The target was an ANTAR domain-containing protein from Dermatophilaceae bacterium Sec6.4.

Target sequence: MTVHNAHTLSLAMTLTTQLQTALLNRPVIDEAIGLIRSRTGVSSARARERLQTMSQHEHVKMVEIAQHLVDEAIRRTRARHTGS

Starting nanobody, numbered sequentially along the chain: QVQLQESGGGLVQPGGSLRLSCAASGSTDDIILMGWYRQAPGKQREQVATILNNGKAKYADSVKGRFTISRDNAKNTVYLQMNSLKPEDTAVYYCNAYTLFTRSENPASWGQGTQVTVSS

The predicted pose of the binder on its target:
Amino acid sequence: MTVHNAHTLSLAMTLTTQLQTALLNRPVIDEAIGLIRSRTGVSSARARERLQTMSQHEHVKMVEIAQHLVDEAIRRTRARHTGS
Amino acid sequence: QVQLQESGGGLVQPGGSLRLSCAASGSTDDIILMGWYRQAPGKQREQVATILNNGKAKYADSVKGRFTISRDNAKNTVYLQMNSLKPEDTAVYYCNAYTLFTRSENPASWGQGTQVTVSS
Repeated sequence: MTVHNAHTLSLAMTLTTQLQTALLNRPVIDEAIGLIRSRTGVSSARARERLQTMSQHEHVKMVEIAQHLVDEAIRRTRARHTGS
Repeated sequence: QVQLQESGGGLVQPGGSLRLSCAASGSTDDIILMGWYRQAPGKQREQVATILNNGKAKYADSVKGRFTISRDNAKNTVYLQMNSLKPEDTAVYYCNAYTLFTRSENPASWGQGTQVTVSS
């Protein structure tokens, strides 16, 4: 493998890692936005604004709040199935 | 709509303790986090402590090690245990709750506040 090929492979791996990180964070935030939209009818921009406001108020990353919201929604679904 | 009612404020000596309570009623299933803020006369409102439904808490640097926030999920109530109180802790303490699923444009609910006074 030439030095040129090794440099190209390293750059590709770096870009792949950066893209994977972005995709992991974006789906969770998009899921939380979808939950807010589904229950309230607000626009995507307003739903995102609510997450951003909470994130800034709590000094917690938006992805952590979004994950918490998604996890809570899953927990509530399981509770309904076990309640009878 | 979530309604919040604070209690437990009062007058206390420096070094003393108080426990604040904030009871939530109404659409409490939609609450994602609850917290405490305070405002002294002539100052801006500042965050004191917050707690997520999963028990994760955060504190302002000025109260770390002295204040503890906790939540009783069965009662939809959060508490703020305030130990080693100082005169600079004197303020009106407000409870808040964030609901991300309200149809209103304001996702935060606030209580009316409870006065904490720390003086000799």

The structures and binding effects below, however plausible, were computed rather than measured.

The first step swapped A to F at position 108, in the nanobody's CDR3 loop, and left predicted binding essentially unchanged. Neither version settled into a reliable position on the target, so there were no contacts to interpret. The starting design remained the running best.

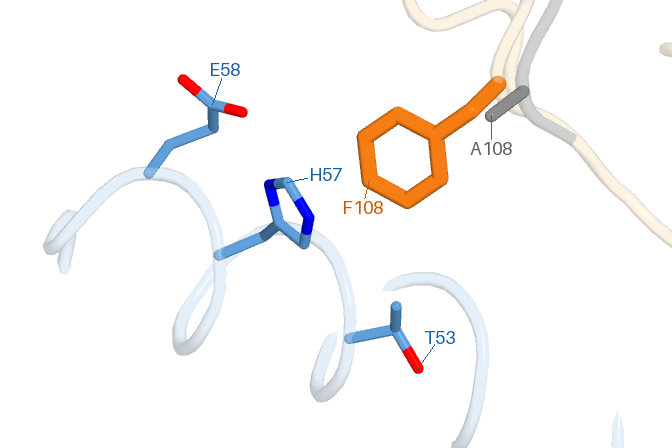
A to F at position 108 near target T53, H57 and E58, with the old side chain gray, the new one orange and target residues blue. These views use one predicted model apiece and draw its polar contacts as dashes; some don't hold up in repeat predictions, and the text doesn't count them.

The variant with Y to W at position 98, also in CDR3, was a far better predicted binder and became the running best. With Y, the complex had no dependable arrangement. W lay against the target's T53, M54, H57 and E58 and hydrogen-bonded to E58. Its broad indole ring offers both a packing surface and an NH donor, a combination that probably anchored the nanobody.

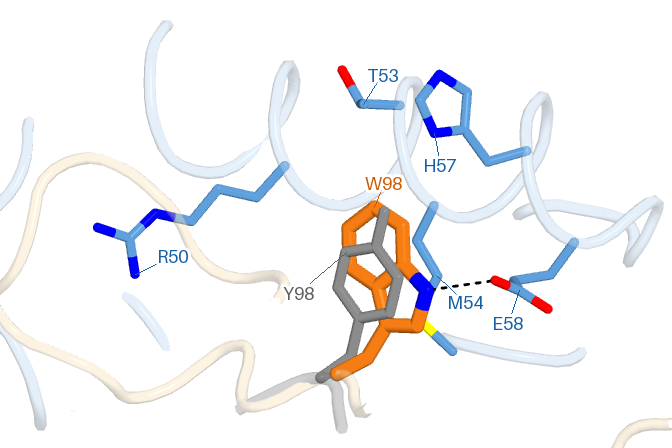
Y to W at position 98, with target R50, T53, M54, H57 and E58.

Next came two CDR2 swaps, N to Y at position 53 and K to L at position 58. The predicted call was reduced binding, and both were dropped. Y53 traded a hydrogen bond to target H68 for packing on H68 and E72 and a bond to E72. L58 lost the lysine's hydrogen bond to the target's H59 backbone and only grazed the surface. Either swap could have been responsible.

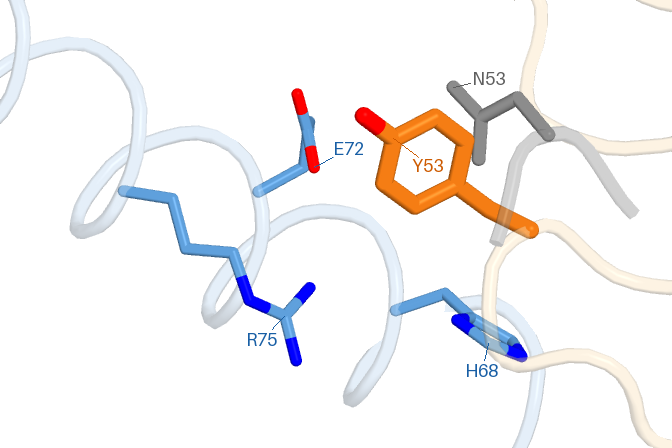
N to Y at position 53, with target H68, E72 and R75.

When P to I at position 107 was introduced into CDR3, predicted binding improved, and the swap was kept. Proline had rested on target R50, while isoleucine reached both R50 and T53. That extra nonpolar contact may have outweighed the loss of framework Y37's contacts with target H57 and E58.

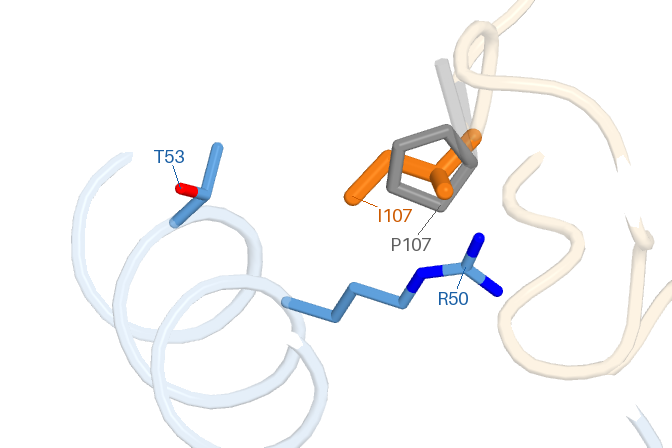
P to I at position 107, with target R50 and T53.

Combining I to V at position 32 in CDR1 with N to P at position 54 in CDR2 gave a better predicted binder, and both were carried forward. V32 sat on the target's M54 and L69 just as isoleucine had, while P54 gave up the asparagine's contact with target H68. The contacts did not explain the gain, and neither swap was tested alone.

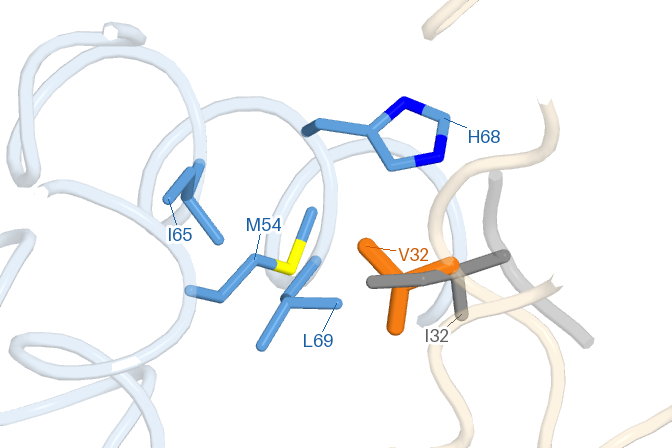
I to V at position 32, with target M54, I65, H68 and L69.

For D to M at position 30 in CDR1, the prediction was weaker binding, so D stayed. Aspartate had formed a salt bridge with target R39. Methionine instead packed on target L69, E72 and R76, which apparently did not make up for the missing charge pair.

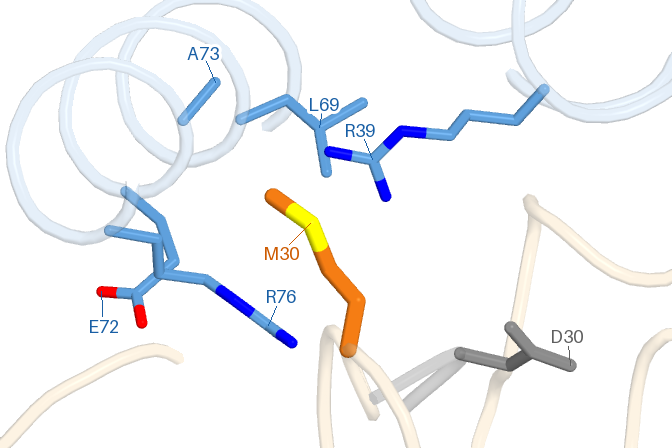
D to M at position 30, with target R39, L69, E72 and R76.

Introducing L to F at position 33 in CDR1 together with T to N at position 102 in CDR3 sharply weakened predicted binding, and neither was kept. F33 extended the leucine's contacts with target M54 and E58 to V60 and I65, and N102 retained the backbone hydrogen bond to target R50. Crowding by the larger ring was one possibility, but the two effects could not be separated.

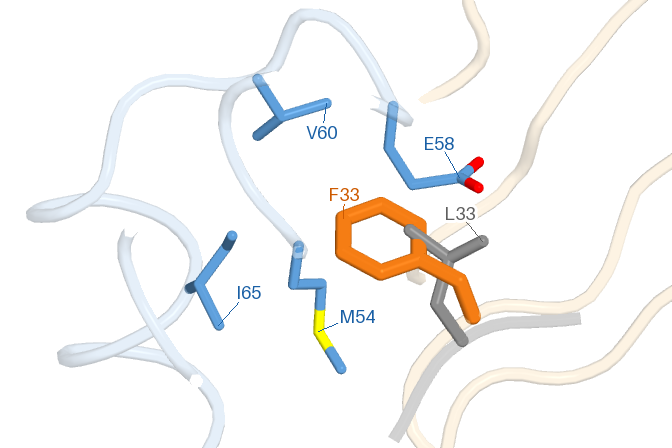
L to F at position 33, with target M54, E58, V60 and I65.

The variant with only T to L at position 102 was a worse predicted binder than the running best, so threonine stayed. The backbone bond to target R50 survived again, although nanobody K58 lost its bond to the target's E58 backbone. Threonine's small, branched side chain may have helped shape the loop, something the contacts could not show.

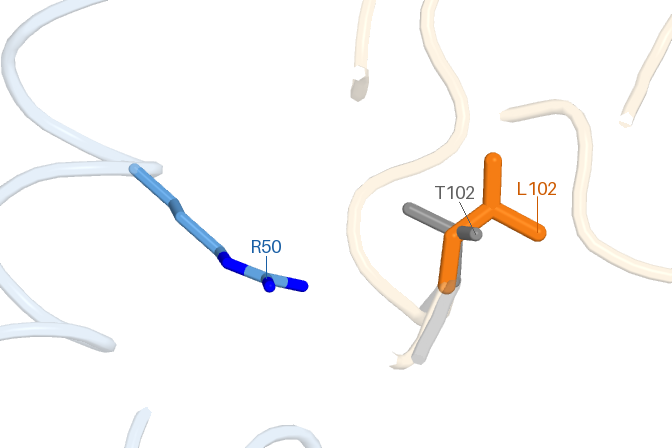
T to L at position 102, with target R50.

The following step tried L to R at position 100 in CDR3. The predicted call was much weaker binding, and it was discarded. Leucine had packed on target R50 and M54 and made a backbone hydrogen bond to R50. Arginine abandoned these for target L69 and a salt bridge with E72, which brought it near the like charge of R76. The new ion pair seemed a poor exchange for leucine's fit.

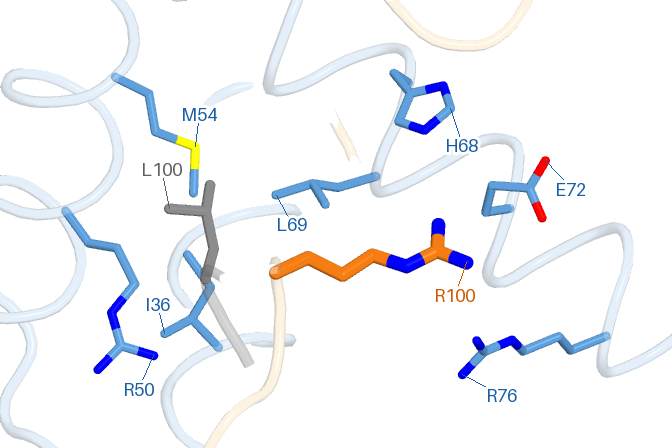
L to R at position 100, with target R50, M54, L69, E72 and R76.

When L to F at position 100 and F to D at position 101 went in together, predicted binding fell steeply, and both were rejected. The original F101 had covered the target's L35, I36, R39 and L69, whereas D101 hardly reached T40. F100 took over part of that patch but gave up leucine's contacts with target R50 and M54. One hydrophobic side chain probably could not do the work of two.

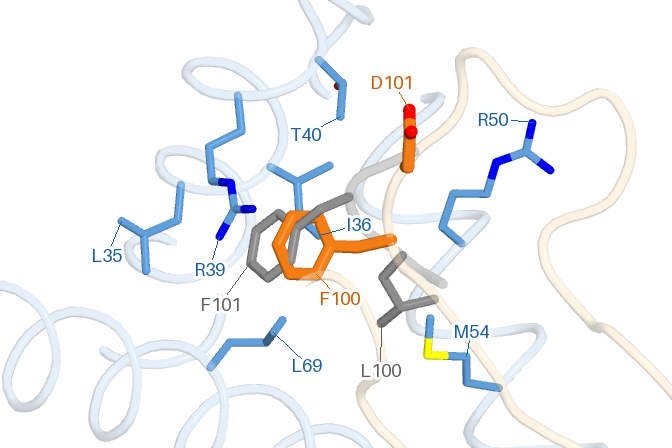
L to F at position 100 and F to D at position 101, with target L35, I36, R39, R50, M54 and L69.

The variant pairing W to R at position 98 with S to N at position 104, both in CDR3, was a far worse predicted binder and was set aside. R98 formed a salt bridge with target E58 but lost the tryptophan's packing on T53, M54 and H57. N104 kept the serine's backbone bond to target R50, making the missing ring the likelier cause.

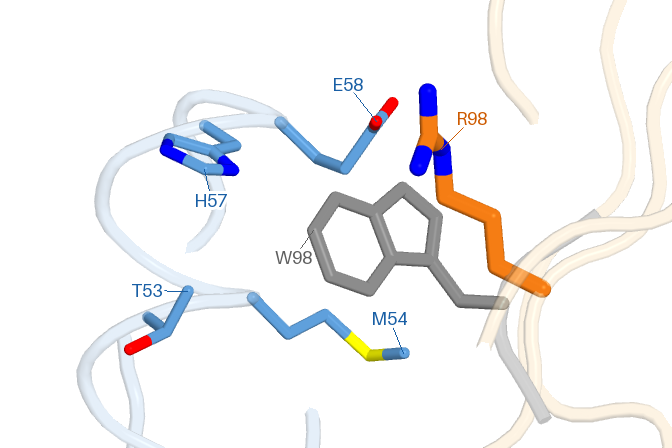
W to R at position 98, with target T53, M54, H57 and E58.

Then came K to Y at position 56 in CDR2 and T to S at position 99 in CDR3. The prediction was stronger binding, and both joined the running best. Lysine had only brushed target E64, while tyrosine packed on V60 and E64. S99 lightly touched target R50, where threonine had no stable contact, and nanobody L100 picked up target I36. The added packing plausibly helped, though the credit belonged to the pair.

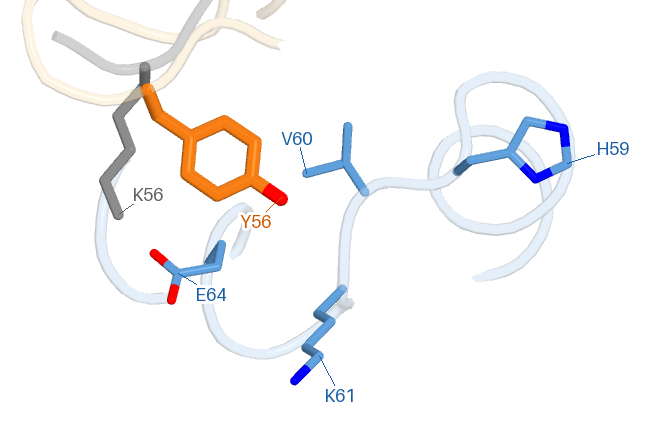
K to Y at position 56, with target H59, V60, K61 and E64.

Introducing N to H at position 96, at the base of CDR3, left predicted binding about the same, and N stayed. Asparagine had hydrogen-bonded to target E58, which histidine scarcely touched. That bond looked dispensable, perhaps because E58 had other partners.

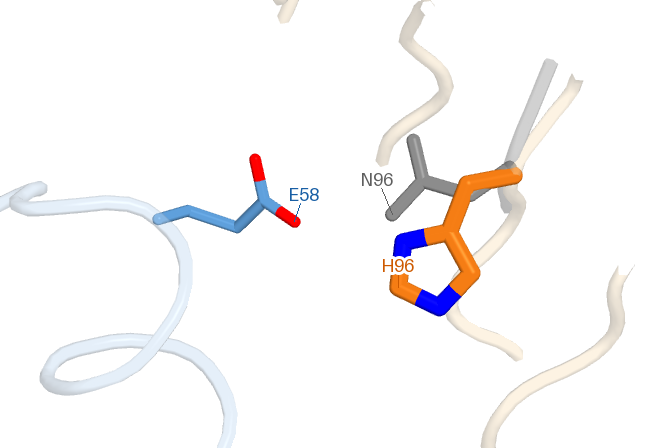
N to H at position 96, with target E58.

With N to S at position 53 and W to Y at position 98, the variant was a worse predicted binder and was not kept. The shorter S53 lost the hydrogen bond to target H68. Y98 still packed on target M54 and E58 and bonded to H57, but lost the contact with T53 and the bond to E58. Both losses could have contributed.

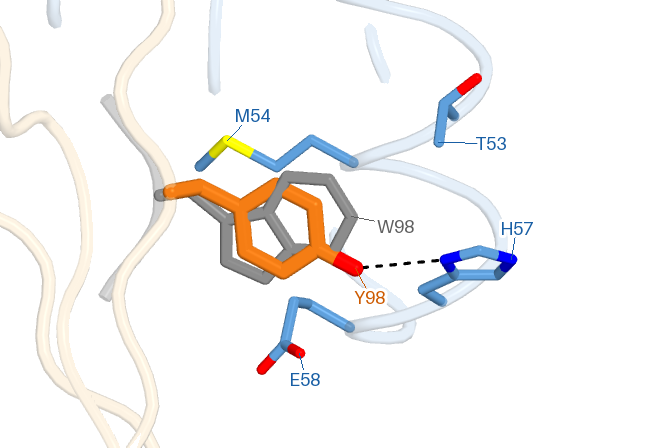
W to Y at position 98, with target T53, M54, H57 and E58.

For Y to F at position 56, the predicted call was no real change, so Y was retained. Both rings packed on the target's V60 and E64, suggesting that the hydroxyl added little.

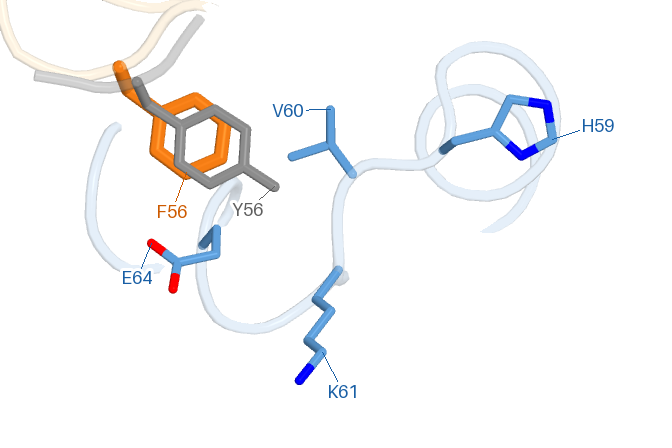
Y to F at position 56, with target H59, V60, K61 and E64.

When W to T at position 98 was introduced alone, predicted binding weakened greatly, and W stayed. Of the tryptophan's target contacts, threonine held only M54. The nanobody's Y37, Q47 and T50 also lost contacts with target E58, as though the large ring had supported that whole part of the interface.

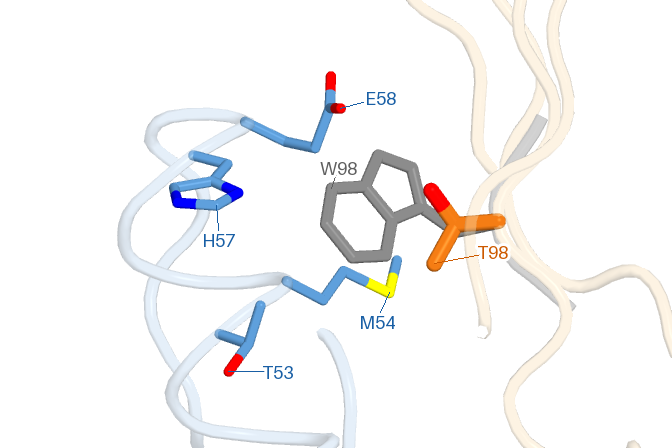
W to T at position 98, with target T53, M54, H57 and E58.

The variant with D to Y at position 29 in CDR1 and W to F at position 98 was a much worse predicted binder, and both swaps were dropped. Y29 packed on target R39 and R76, and its backbone bond moved from R39 to R76. F98 kept target M54 and E58 but missed T53 and H57, and its ring had no donor for E58. This fitted a preference for tryptophan, though Y29 may have shared the blame.

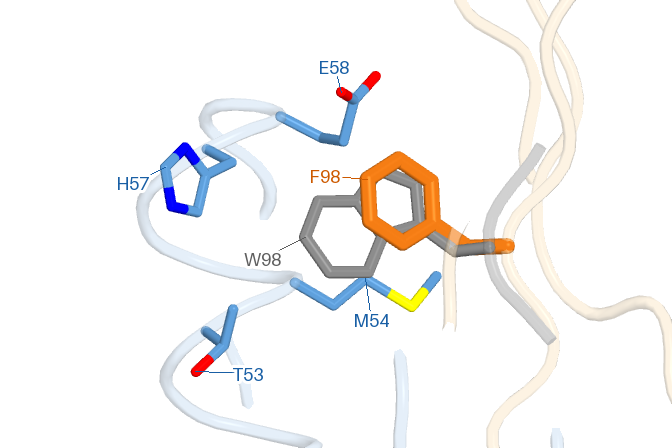
W to F at position 98, with target T53, M54, H57 and E58.

Another step tried L to Y at position 100. The prediction was far weaker binding, and leucine stayed. Tyrosine kept target I36, M54 and the backbone bond to R50, and traded packing on R50 for L51, I65 and L69. Meanwhile, the nanobody's D29, V32 and N53 lost contacts with target R39, M54 and H68, respectively. The bulkier side chain probably displaced the neighboring loops.

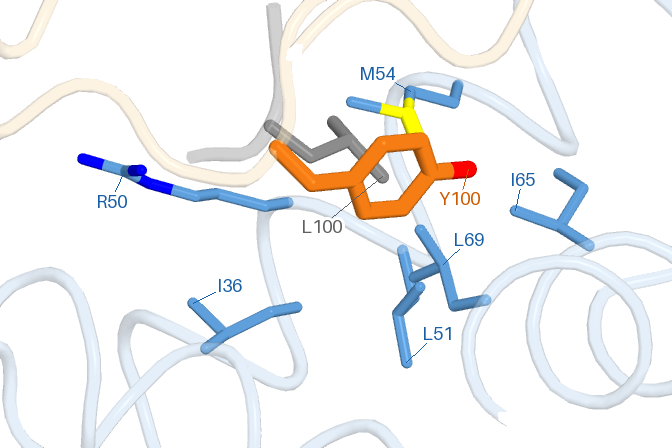
L to Y at position 100, with target I36, R50, L51, M54, I65 and L69.

When V to P at position 32 and R to W at position 103 in CDR3 were introduced, predicted binding dropped sharply, and neither was kept. P32 preserved the valine's contacts with target M54 and L69. W103 packed on target I36, V42 and R50, where arginine had only skimmed R39 and T40. However, the nanobody's L100 and S104 lost their backbone bonds to target R50, and D29 lost its bond to R39, suggesting that one or both swaps distorted the loops.

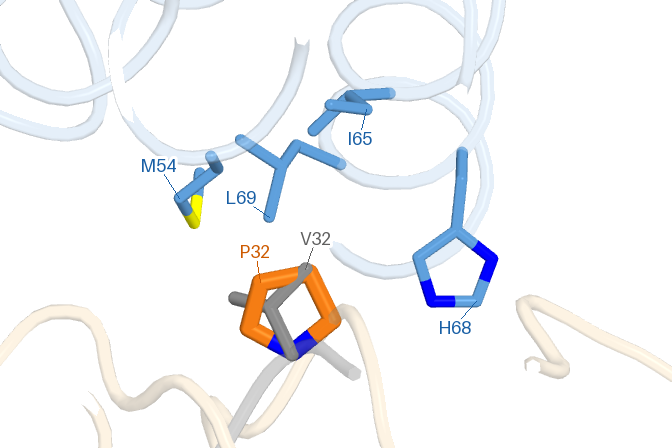
V to P at position 32, with target M54, I65, H68 and L69.

The best design overall carried V32, P54, Y56, W98, S99 and I107. It had a confidently modelled interface and far better predicted binding than the start.

Final sequence: QVQLQESGGGLVQPGGSLRLSCAASGSTDDIVLMGWYRQAPGKQREQVATILNPGYAKYADSVKGRFTISRDNAKNTVYLQMNSLKPEDTAVYYCNAWSLFTRSENIASWGQGTQVTVSS

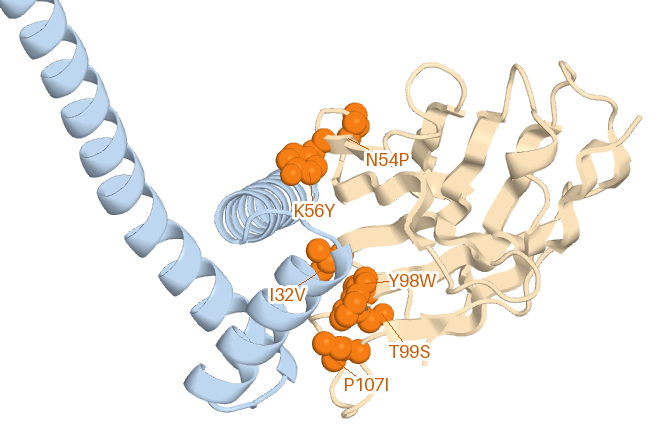
The final complex, with the target pale blue, the nanobody pale orange and side chains that differ from the start as orange spheres.

The predictions favored, above all, tryptophan at nanobody position 98, covering target T53, M54, H57 and E58 and hydrogen-bonding to E58. They also favored leucine at 100 against target I36, R50 and M54, beside phenylalanine at 101 on the patch formed by L35, I36, R39 and L69. The best design placed modest aliphatic side chains at 32 and 33 around target M54, isoleucine at 107 on R50, and an aromatic ring at 56, either Y or F, on V60 and E64.

Around this packing, the predictions favored aspartate at 30 to pair with target R39, threonine at 102, and a CDR3 shape that let the backbone at 100, 102 and 104 bond to target R50. The swaps to avoid were those that replaced W98, put a larger or charged residue at 100, or gained new contacts at the expense of the backbone bonds to R39 and R50.